# Mutating a minibinder against a Lactobacillus HTH LytTR-type domain-containing protein

The target is an HTH LytTR-type domain-containing protein from Lactobacillus.

Target sequence: MKFHLLITPHEEEKVTAQLHQESTFSNDLKEFVLSQGNSNKLIAYDDNDLVQISFENIAFITIISEKLYLITKENKKYLLKERLYQIAQKLPDYFWKINKSSIVNRHEIERFNVISGTGVNVIMKNGISDYVSRRCFSQIRKELES

Starting minibinder: DDNPGPMTLAEGMAMAAFVSVVLGFSERQTRELKDFVYENRNEPDLEELMIKFIQGLIAENEAAQ

Computed backbone of the complex, before any changes:
Amino acid sequence: MKFHLLITPHEEEKVTAQLHQESTFSNDLKEFVLSQGNSNKLIAYDDNDLVQISFENIAFITIISEKLYLITKENKKYLLKERLYQIAQKLPDYFWKINKSSIVNRHEIERFNVISGTGVNVIMKNGISDYVSRRCFSQIRKELES
Amino acid sequence: DDNPGPMTLAEGMAMAAFVSVVLGFSERQTRELKDFVYENRNEPDLEELMIKFIQGLIAENEAAQ
Repeated sequence: MKFHLLITPHEEEKVTAQLHQESTFSNDLKEFVLSQGNSNKLIAYDDNDLVQISFENIAFITIISEKLYLITKENKKYLLKERLYQIAQKLPDYFWKINKSSIVNRHEIERFNVISGTGVNVIMKNGISDYVSRRCFSQIRKELES
Repeated sequence: DDNPGPMTLAEGMAMAAFVSVVLGFSERQTRELKDFVYENRNEPDLEELMIKFIQGLIAENEAAQ
């Protein structure tokens, strides 16, 4: 297999692969390229369709029925095929883990509520809500103080 | 969620600090909330006691608007 690198500083970056057939190699290469070329985006799925979602459009990430979903500012839901901790590692520091199942975009928080029986809850601008667990208070406080 | 037992003092102070920042409590309100946590640190229902105290501070702020 031959390799050729072309540097074009004034054009949009792209990767072109010339292969005889689709394979595990072509799929792995595609995933690697998409993950590297979109540092401000996550790879998600609408059914079987691969989509890329910019961090700024992500409001909420949560586990629903044992699957991990990305929910946008417009309440569009996309499947994530990675685990929550792997997704957390890709996100900038303004994404907060608020419990064992959920990560929120701080910029998309509307307010916090304090409710008897459930405790501290976050209310998102898109209407989604969830609770803030005891284990998350200290970490989020550190991020607020920096 | 993973810790259904009584809230510890450390957990209560972390909650008090977080809530004070995100709800915009005054220096006085923050001090009163922290004092409340300490005074009630051995109560098995500390978390619910804190929630009711916090709701009182929220109501205080709403009345001052």

Nothing here is measured in a lab: structures and outcomes alike are computed predictions.

## 1. Gln55Ile

Gln55Ile against the parent (the best design so far, here the starting binder) is a predicted tie. Gln55, in the binder's third helix, hydrogen-bonds to the backbone of target Val114. Isoleucine cannot do that, and instead rests against target Val114 and Ser116, while binder Glu48 loses its hydrogen bond to Ser116. The new packing may roughly offset the lost polar contacts. The parent stays.

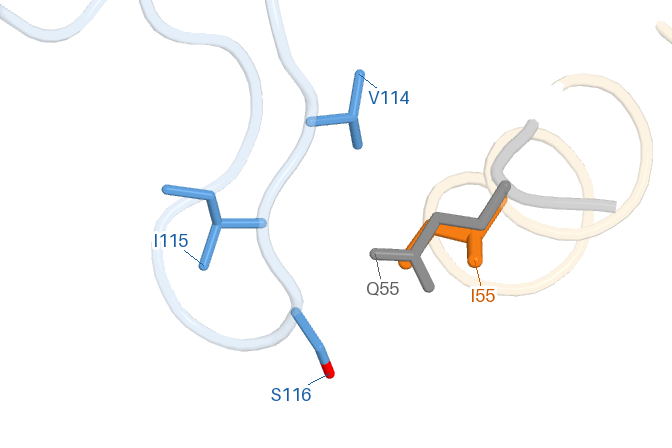
Gln55Ile beside target Val114, Ile115 and Ser116, with the old side chain gray, the new one orange and target residues blue. Each close-up shows one of several predicted models, with close polar atoms joined by dashes; only those that persist from model to model count as bonds in the text.

## 2. Asn3Ser and Ile51Val

Together, Asn3Ser and Ile51Val improve predicted affinity. In the binder's N-terminal loop, position 3 trades a backbone hydrogen bond with target Arg134 for packing against it. In helix 3, the smaller Val51 keeps isoleucine's contacts with target Val114 and Ser116, and elsewhere binder Met15 reaches target Val120. The helices may settle more closely, though neither mutation can take the credit alone. This mutant becomes the parent.

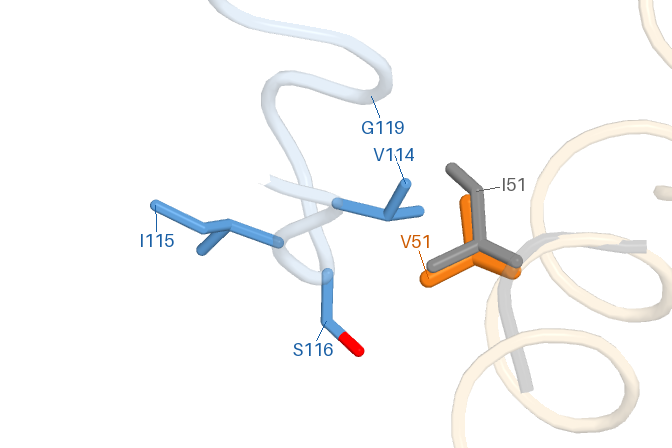
Ile51Val with target Val114, Ile115, Ser116 and Gly119.

## 3. Gly5Tyr and Val21Trp

With Gly5Tyr and Val21Trp, predicted affinity is far lower than the parent's. Binder loop position 5 keeps its backbone hydrogen bond to target Arg134, and position 21, in helix 1, still meets target Leu144. However, binder Phe18 loses touch with target Val120. Tryptophan could be propping the helix away, or the loop could need glycine's flexibility. Both mutations are dropped.

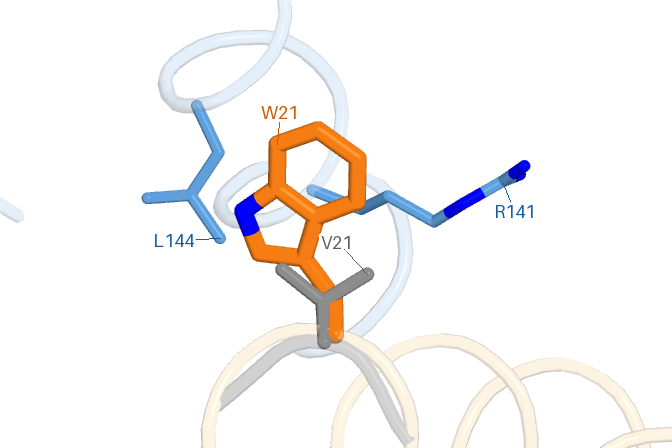
Val21Trp next to target Arg141 and Leu144.

## 4. Met7Asp and Glu48Leu

The predicted verdict on Met7Asp with Glu48Leu is much worsened binding. Binder Met7 lies against target Arg134, which the shorter aspartate only grazes despite its complementary charge. In helix 3, leucine gives up Glu48's hydrogen bond to target Ser116 and most of its packing. Helix 1 gains contacts with target Val114, Val132 and Glu145, but binder Met15 leaves target Val120 and binder Gln55 loses its hydrogen bond. The gains apparently cannot cover the losses, and the parent stays.

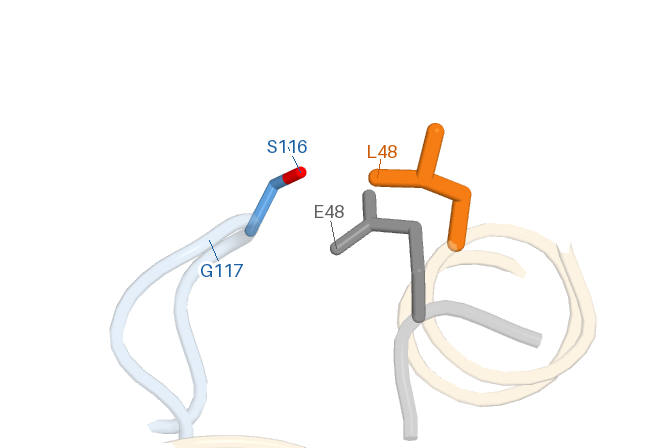
Glu48Leu alongside target Ser116 and Gly117.

## 5. Asp1Leu and Phe18Tyr

The computed effect of Asp1Leu plus Phe18Tyr on binding is strongly negative. The mutant has no reliable pose, so only the parent's contacts offer clues. Binder Asp1 just brushes target Tyr131, whereas Phe18, in helix 1, nestles among target Phe112, Val120, Phe137 and Ile140. A hydroxyl in that greasy pocket is the likelier culprit, but this pair cannot prove it. Neither is kept.

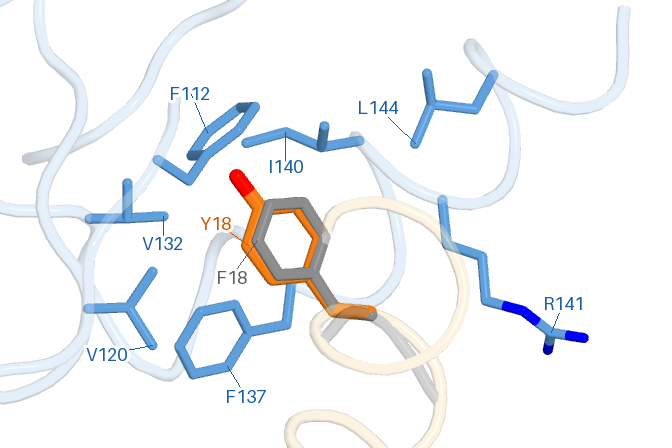
Phe18Tyr laid onto the parent's pose, among target Phe112, Val120, Phe137 and Ile140.

## 6. Asp1Leu and Ala17Lys

Asp1Leu with Ala17Lys leaves a large predicted advantage to the parent. At the binder's tip, a faint contact with target Tyr131 disappears. In helix 1, Lys17 lies against target Arg141 as alanine did, but now puts two positive charges together, and binder Met15 loses target Val120. Repulsion is a reasonable suspect, although Leu1 may contribute. The parent stays.

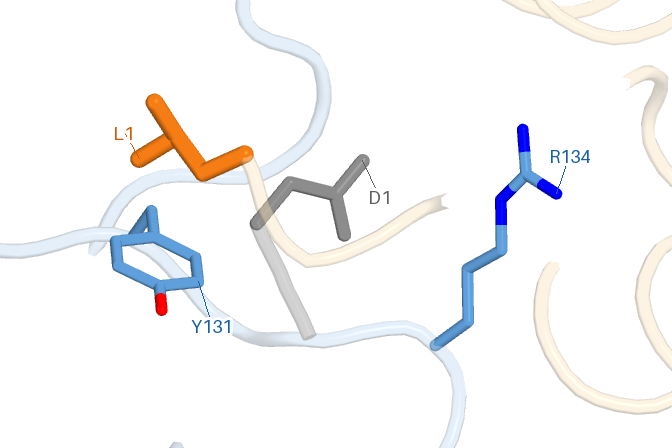
Asp1Leu near target Tyr131 and Arg134.

## 7. Asp2Val and Glu11Trp

Combining Asp2Val and Glu11Trp sharply weakens predicted affinity, leaving no dependable model of the complex. In the parent, loop residue Asp2 hydrogen-bonds to target Tyr131 and the backbone of target Lys100. Glu11, in binder helix 1, forms a salt bridge with target Arg134. Hydrophobic side chains can reproduce neither acid's polar contacts, so either mutation could be responsible. Both are discarded.

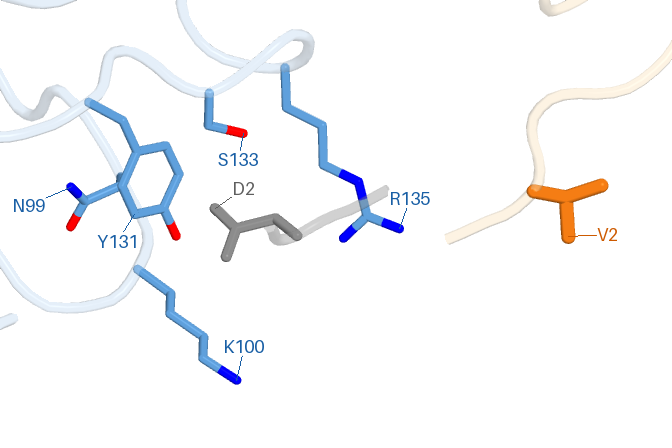
Asp2Val overlaid on the parent's pose, near target Lys100, Tyr131 and Arg135.

## 8. Glu47Arg

For Glu47Arg, expected affinity is far lower than the parent's. Glu47, in binder helix 3, makes a salt bridge with target Arg134, and the mutant cannot be placed on the target with confidence. The likely problem is a long, positively charged side chain aimed at another arginine. Glu47 stays.

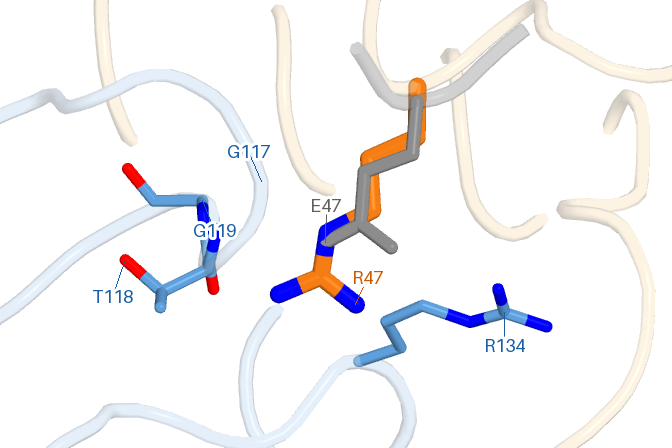
Glu47Arg with target Gly117, Thr118, Gly119 and Arg134.

## 9. Val22Met and Val51Ser

The verdict on Val22Met with Val51Ser is that predicted binding worsens greatly, and no trustworthy pose emerges. In the parent, Val22 of helix 1 contacts target Phe112, and Val51 of helix 3 covers target Val114 and Ser116. Methionine might crowd the first site, and serine removes hydrophobic surface from the second. Their effects cannot be separated here, and both valines stay.

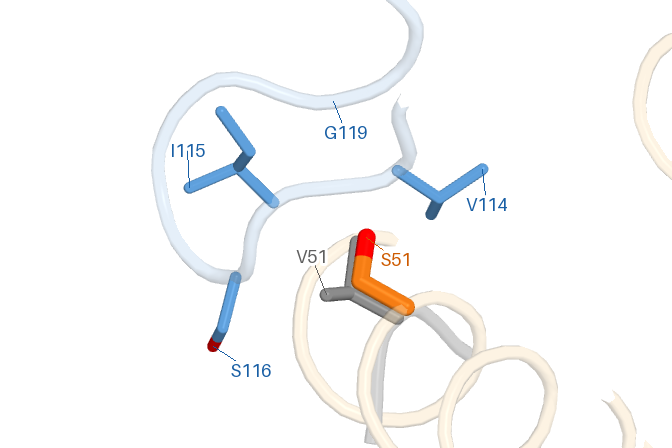
Val51Ser beside target Val114, Ile115, Ser116 and Gly119.

## 10. Glu48Tyr

The modelled effect of Glu48Tyr on binding is negative. Binder Glu48 both lies against target Ser116 and hydrogen-bonds to it, while tyrosine hardly reaches that residue. Leucine lost the same contacts in mutant 4, suggesting that this target loop suits a flexible polar partner better than a ring or a greasy branch. The parent stays.

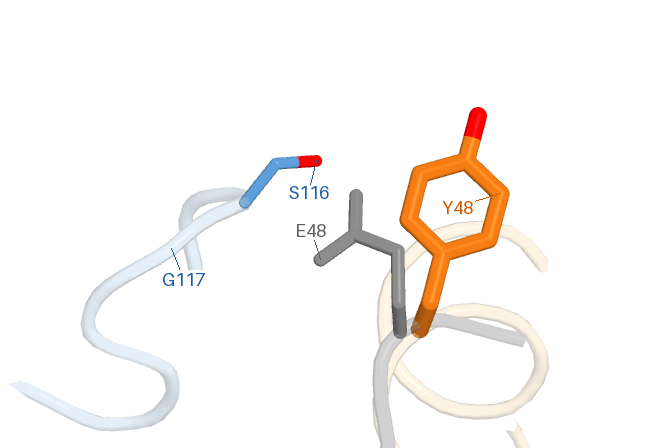
Glu48Tyr next to target Ser116 and Gly117.

## 11. Leu23Tyr

Leu23Tyr against the parent gives the predicted advantage to the mutant. Leu23, in binder helix 1, only skims target Phe112 and Val114. Tyrosine leans on Val114 and hydrogen-bonds to the backbone of Phe112, probably helping by serving both the side chains and the backbone of this strand. Binder Phe18 also gains contact with target Arg141, and binder Val21 with target Glu145. This is the new parent.

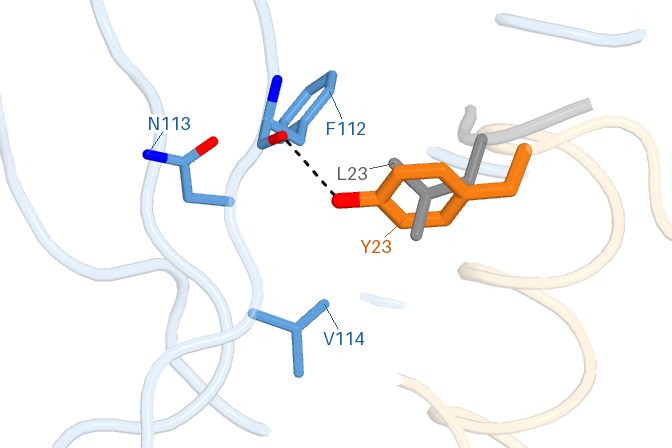
Leu23Tyr with target Phe112, Asn113 and Val114.

## 12. Ser3Asn and Glu47Gln

Ser3Asn with Glu47Gln improves predicted affinity. Binder position 3 returns to its original asparagine, now without any lasting target contact. Gln47 exchanges the salt bridge to target Arg134 for a hydrogen bond, bonds to the backbone of target Gly117 and lies against target Gly119. Binder Asp1 gains a hydrogen bond to target Tyr131, and binder Met15 shifts from target Val120 to Gly119.

An amide can both donate and accept hydrogen bonds, which may suit this spot, although Gln47 is not tested alone. Both mutations carry forward.

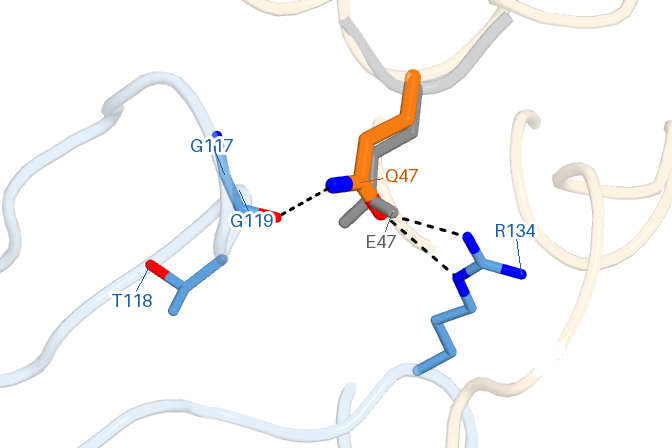
Glu47Gln among target Gly117, Thr118, Gly119 and Arg134.

## 13. Met15Phe and Tyr23Phe

With Met15Phe and Tyr23Phe, both in binder helix 1, computed affinity is lower than the parent's. Phe15 keeps methionine's contact with target Phe137 but touches target Val120 instead of Gly119. Phe23 still meets target Val114 but lacks the hydroxyl to bond with the backbone of target Phe112. Binder Asp1 also loses its bond to target Tyr131. The missing hydroxyl plausibly matters, though the stiffer residue at 15 may too. Neither is kept.

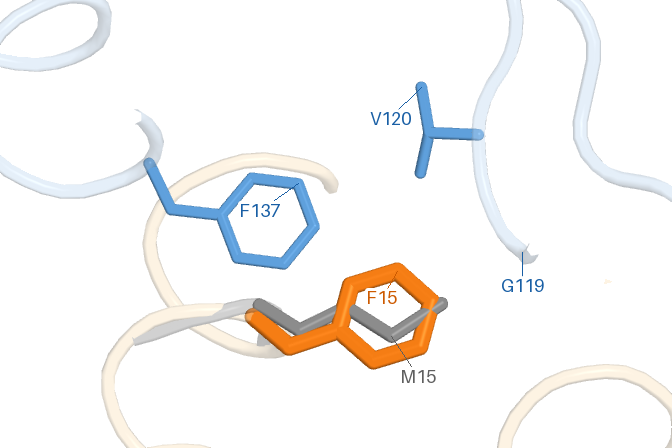
Met15Phe against target Gly119, Val120 and Phe137.

## 14. Ala17Glu and Gly24Lys

The verdict on Ala17Glu with Gly24Lys is that predicted binding holds about steady. Binder Ala17 scarcely touches target Arg141, whereas glutamate forms a salt bridge with it. Binder loop position 24 makes no consistent contact as either residue. Meanwhile, binder Asp1 loses its bond to target Tyr131, and binder Met15 moves from target Gly119 to Val120. The new bridge may be worth little or be offset by these changes. The parent stays.

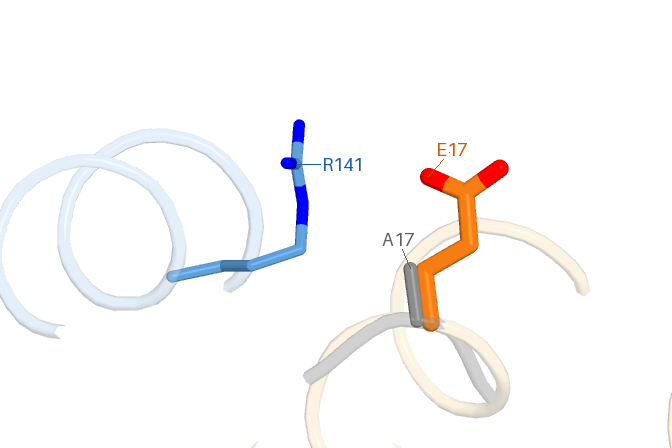
Ala17Glu beside target Arg141.

## 15. Glu11Arg and Val22Glu

The expected effect of Glu11Arg plus Val22Glu on binding is strongly negative, with no convincing pose. Both sit in binder helix 1. The first replaces the salt-bridge partner of target Arg134 with a like charge, and the second puts an acid where valine meets target Phe112. Either mismatch could be enough, and both mutations are dropped.

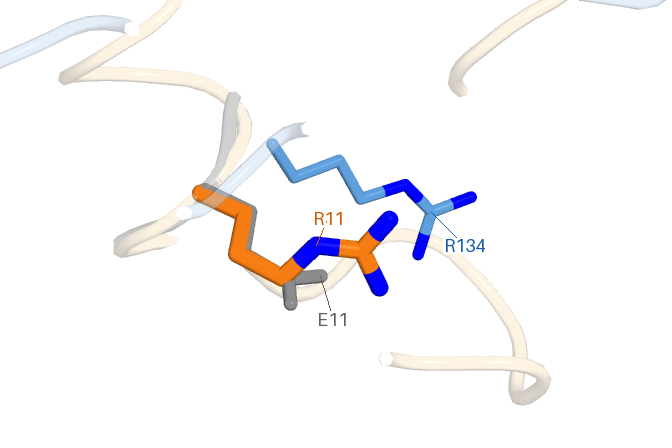
Glu11Arg superimposed on the parent's pose, next to target Arg134.

## 16. Val51Ser

Val51Ser alone hands the parent a large predicted advantage. Binder Val51 now sits against target Val114 and Ile115. Serine instead hydrogen-bonds to the backbone of Ile115 and touches target Ser116. Binder Gln47 and Glu48 both lose their bonds to the backbone of target Gly117, although Gln47 finds that of target Thr118.

The new hydrogen bonds apparently cannot replace the hydrophobic packing and the grip on Gly117. Serine could therefore account for mutant 9 without any harm from Met22. Val51 stays.

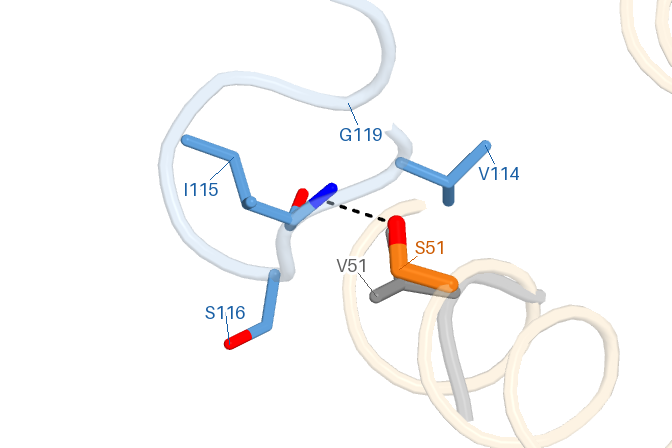
Val51Ser with target Val114, Ile115, Ser116 and Gly119.

## 17. Glu11Pro and Met15Ile

Glu11Pro with Met15Ile greatly weakens predicted affinity, and the binder's placement becomes uncertain. Proline removes the salt bridge to target Arg134 and may distort binder helix 1. One turn along, the branched isoleucine may not reach target Gly119 and Phe137 as methionine does. The blame cannot be divided, and the parent stays.

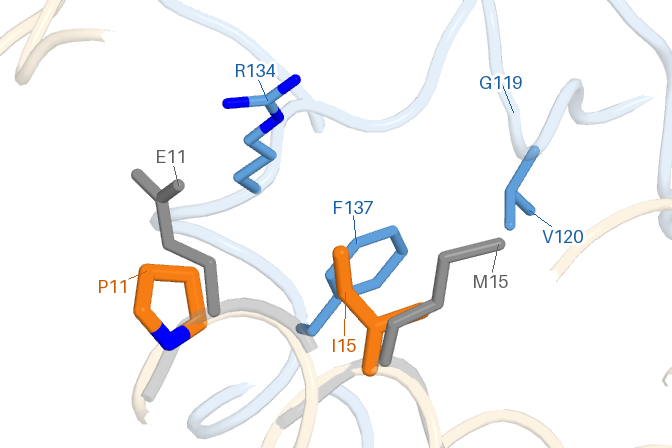
Met15Ile and Glu11Pro laid onto the parent's pose, with target Gly119, Val120, Arg134 and Phe137.

## 18. Phe18Tyr

For Phe18Tyr alone, predicted affinity is far lower than the parent's, and no credible pose remains. Binder Phe18 is surrounded by target Phe112, Val120, Phe137, Ile140 and Arg141. Tyrosine adds only a hydroxyl, so the pocket probably lacks either room or a hydrogen-bond partner for it. That could also explain mutant 5. Phe18 stays.

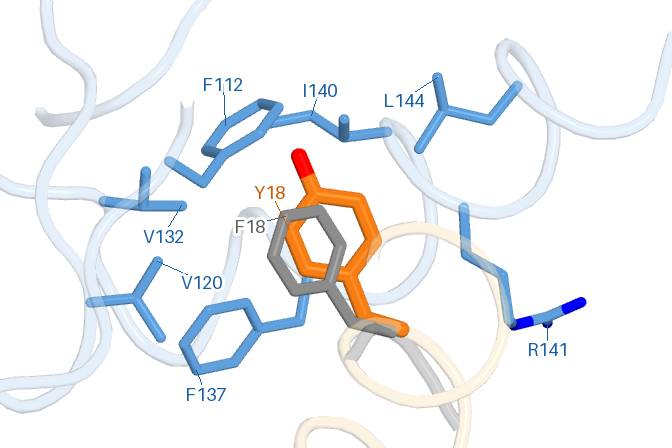
Phe18Tyr overlaid on the parent's pose, surrounded by target Phe112, Val120, Phe137, Ile140 and Arg141.

## The best design and what the target favors

The best design is mutant 12, which differs from the start by Leu23Tyr, Glu47Gln and Ile51Val. It has a confidently modelled interface and is predicted to bind far better than the starting binder.

Final sequence: DDNPGPMTLAEGMAMAAFVSVVYGFSERQTRELKDFVYENRNEPDLQELMVKFIQGLIAENEAAQ

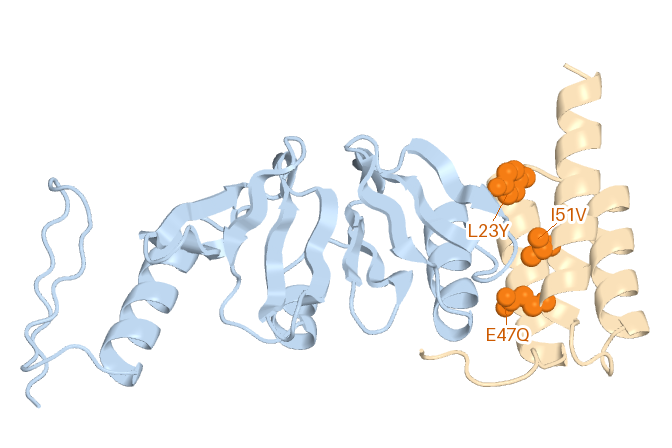
The final complex, with the target pale blue, the binder pale orange and the side chains changed from the start as orange spheres.

The predictions favor a hydrophobic center on binder helix 1. Phe18 fills the pocket around target Phe112 and Phe137, flanked by Met15, Val21 and Val22. Tyr23 adds a ring against target Val114 and a hydroxyl for the strand's backbone.

On binder helix 3, they favor a compact hydrophobic residue at 51, covering target Val114 along with Ile54 and Ile58. Gln47 and Glu48 supply flexible polar partners for the target loop from Ser116 to Gly119, while position 55 accepts glutamine or isoleucine.

Target Arg134 appears to suit acidic or neutral neighbors, here binder Glu11, Gln47, Met7 and the backbone of Gly5. Every mutant replacing Glu11 is predicted to be much weaker, though each carries a second mutation.

The clearest things to avoid are tyrosine at binder positions 18 and 48, serine at 51 and arginine at 47. Paired mutations also caution, less firmly, against positive charge at 11 or 17, tryptophan at 21 and an acid at 22.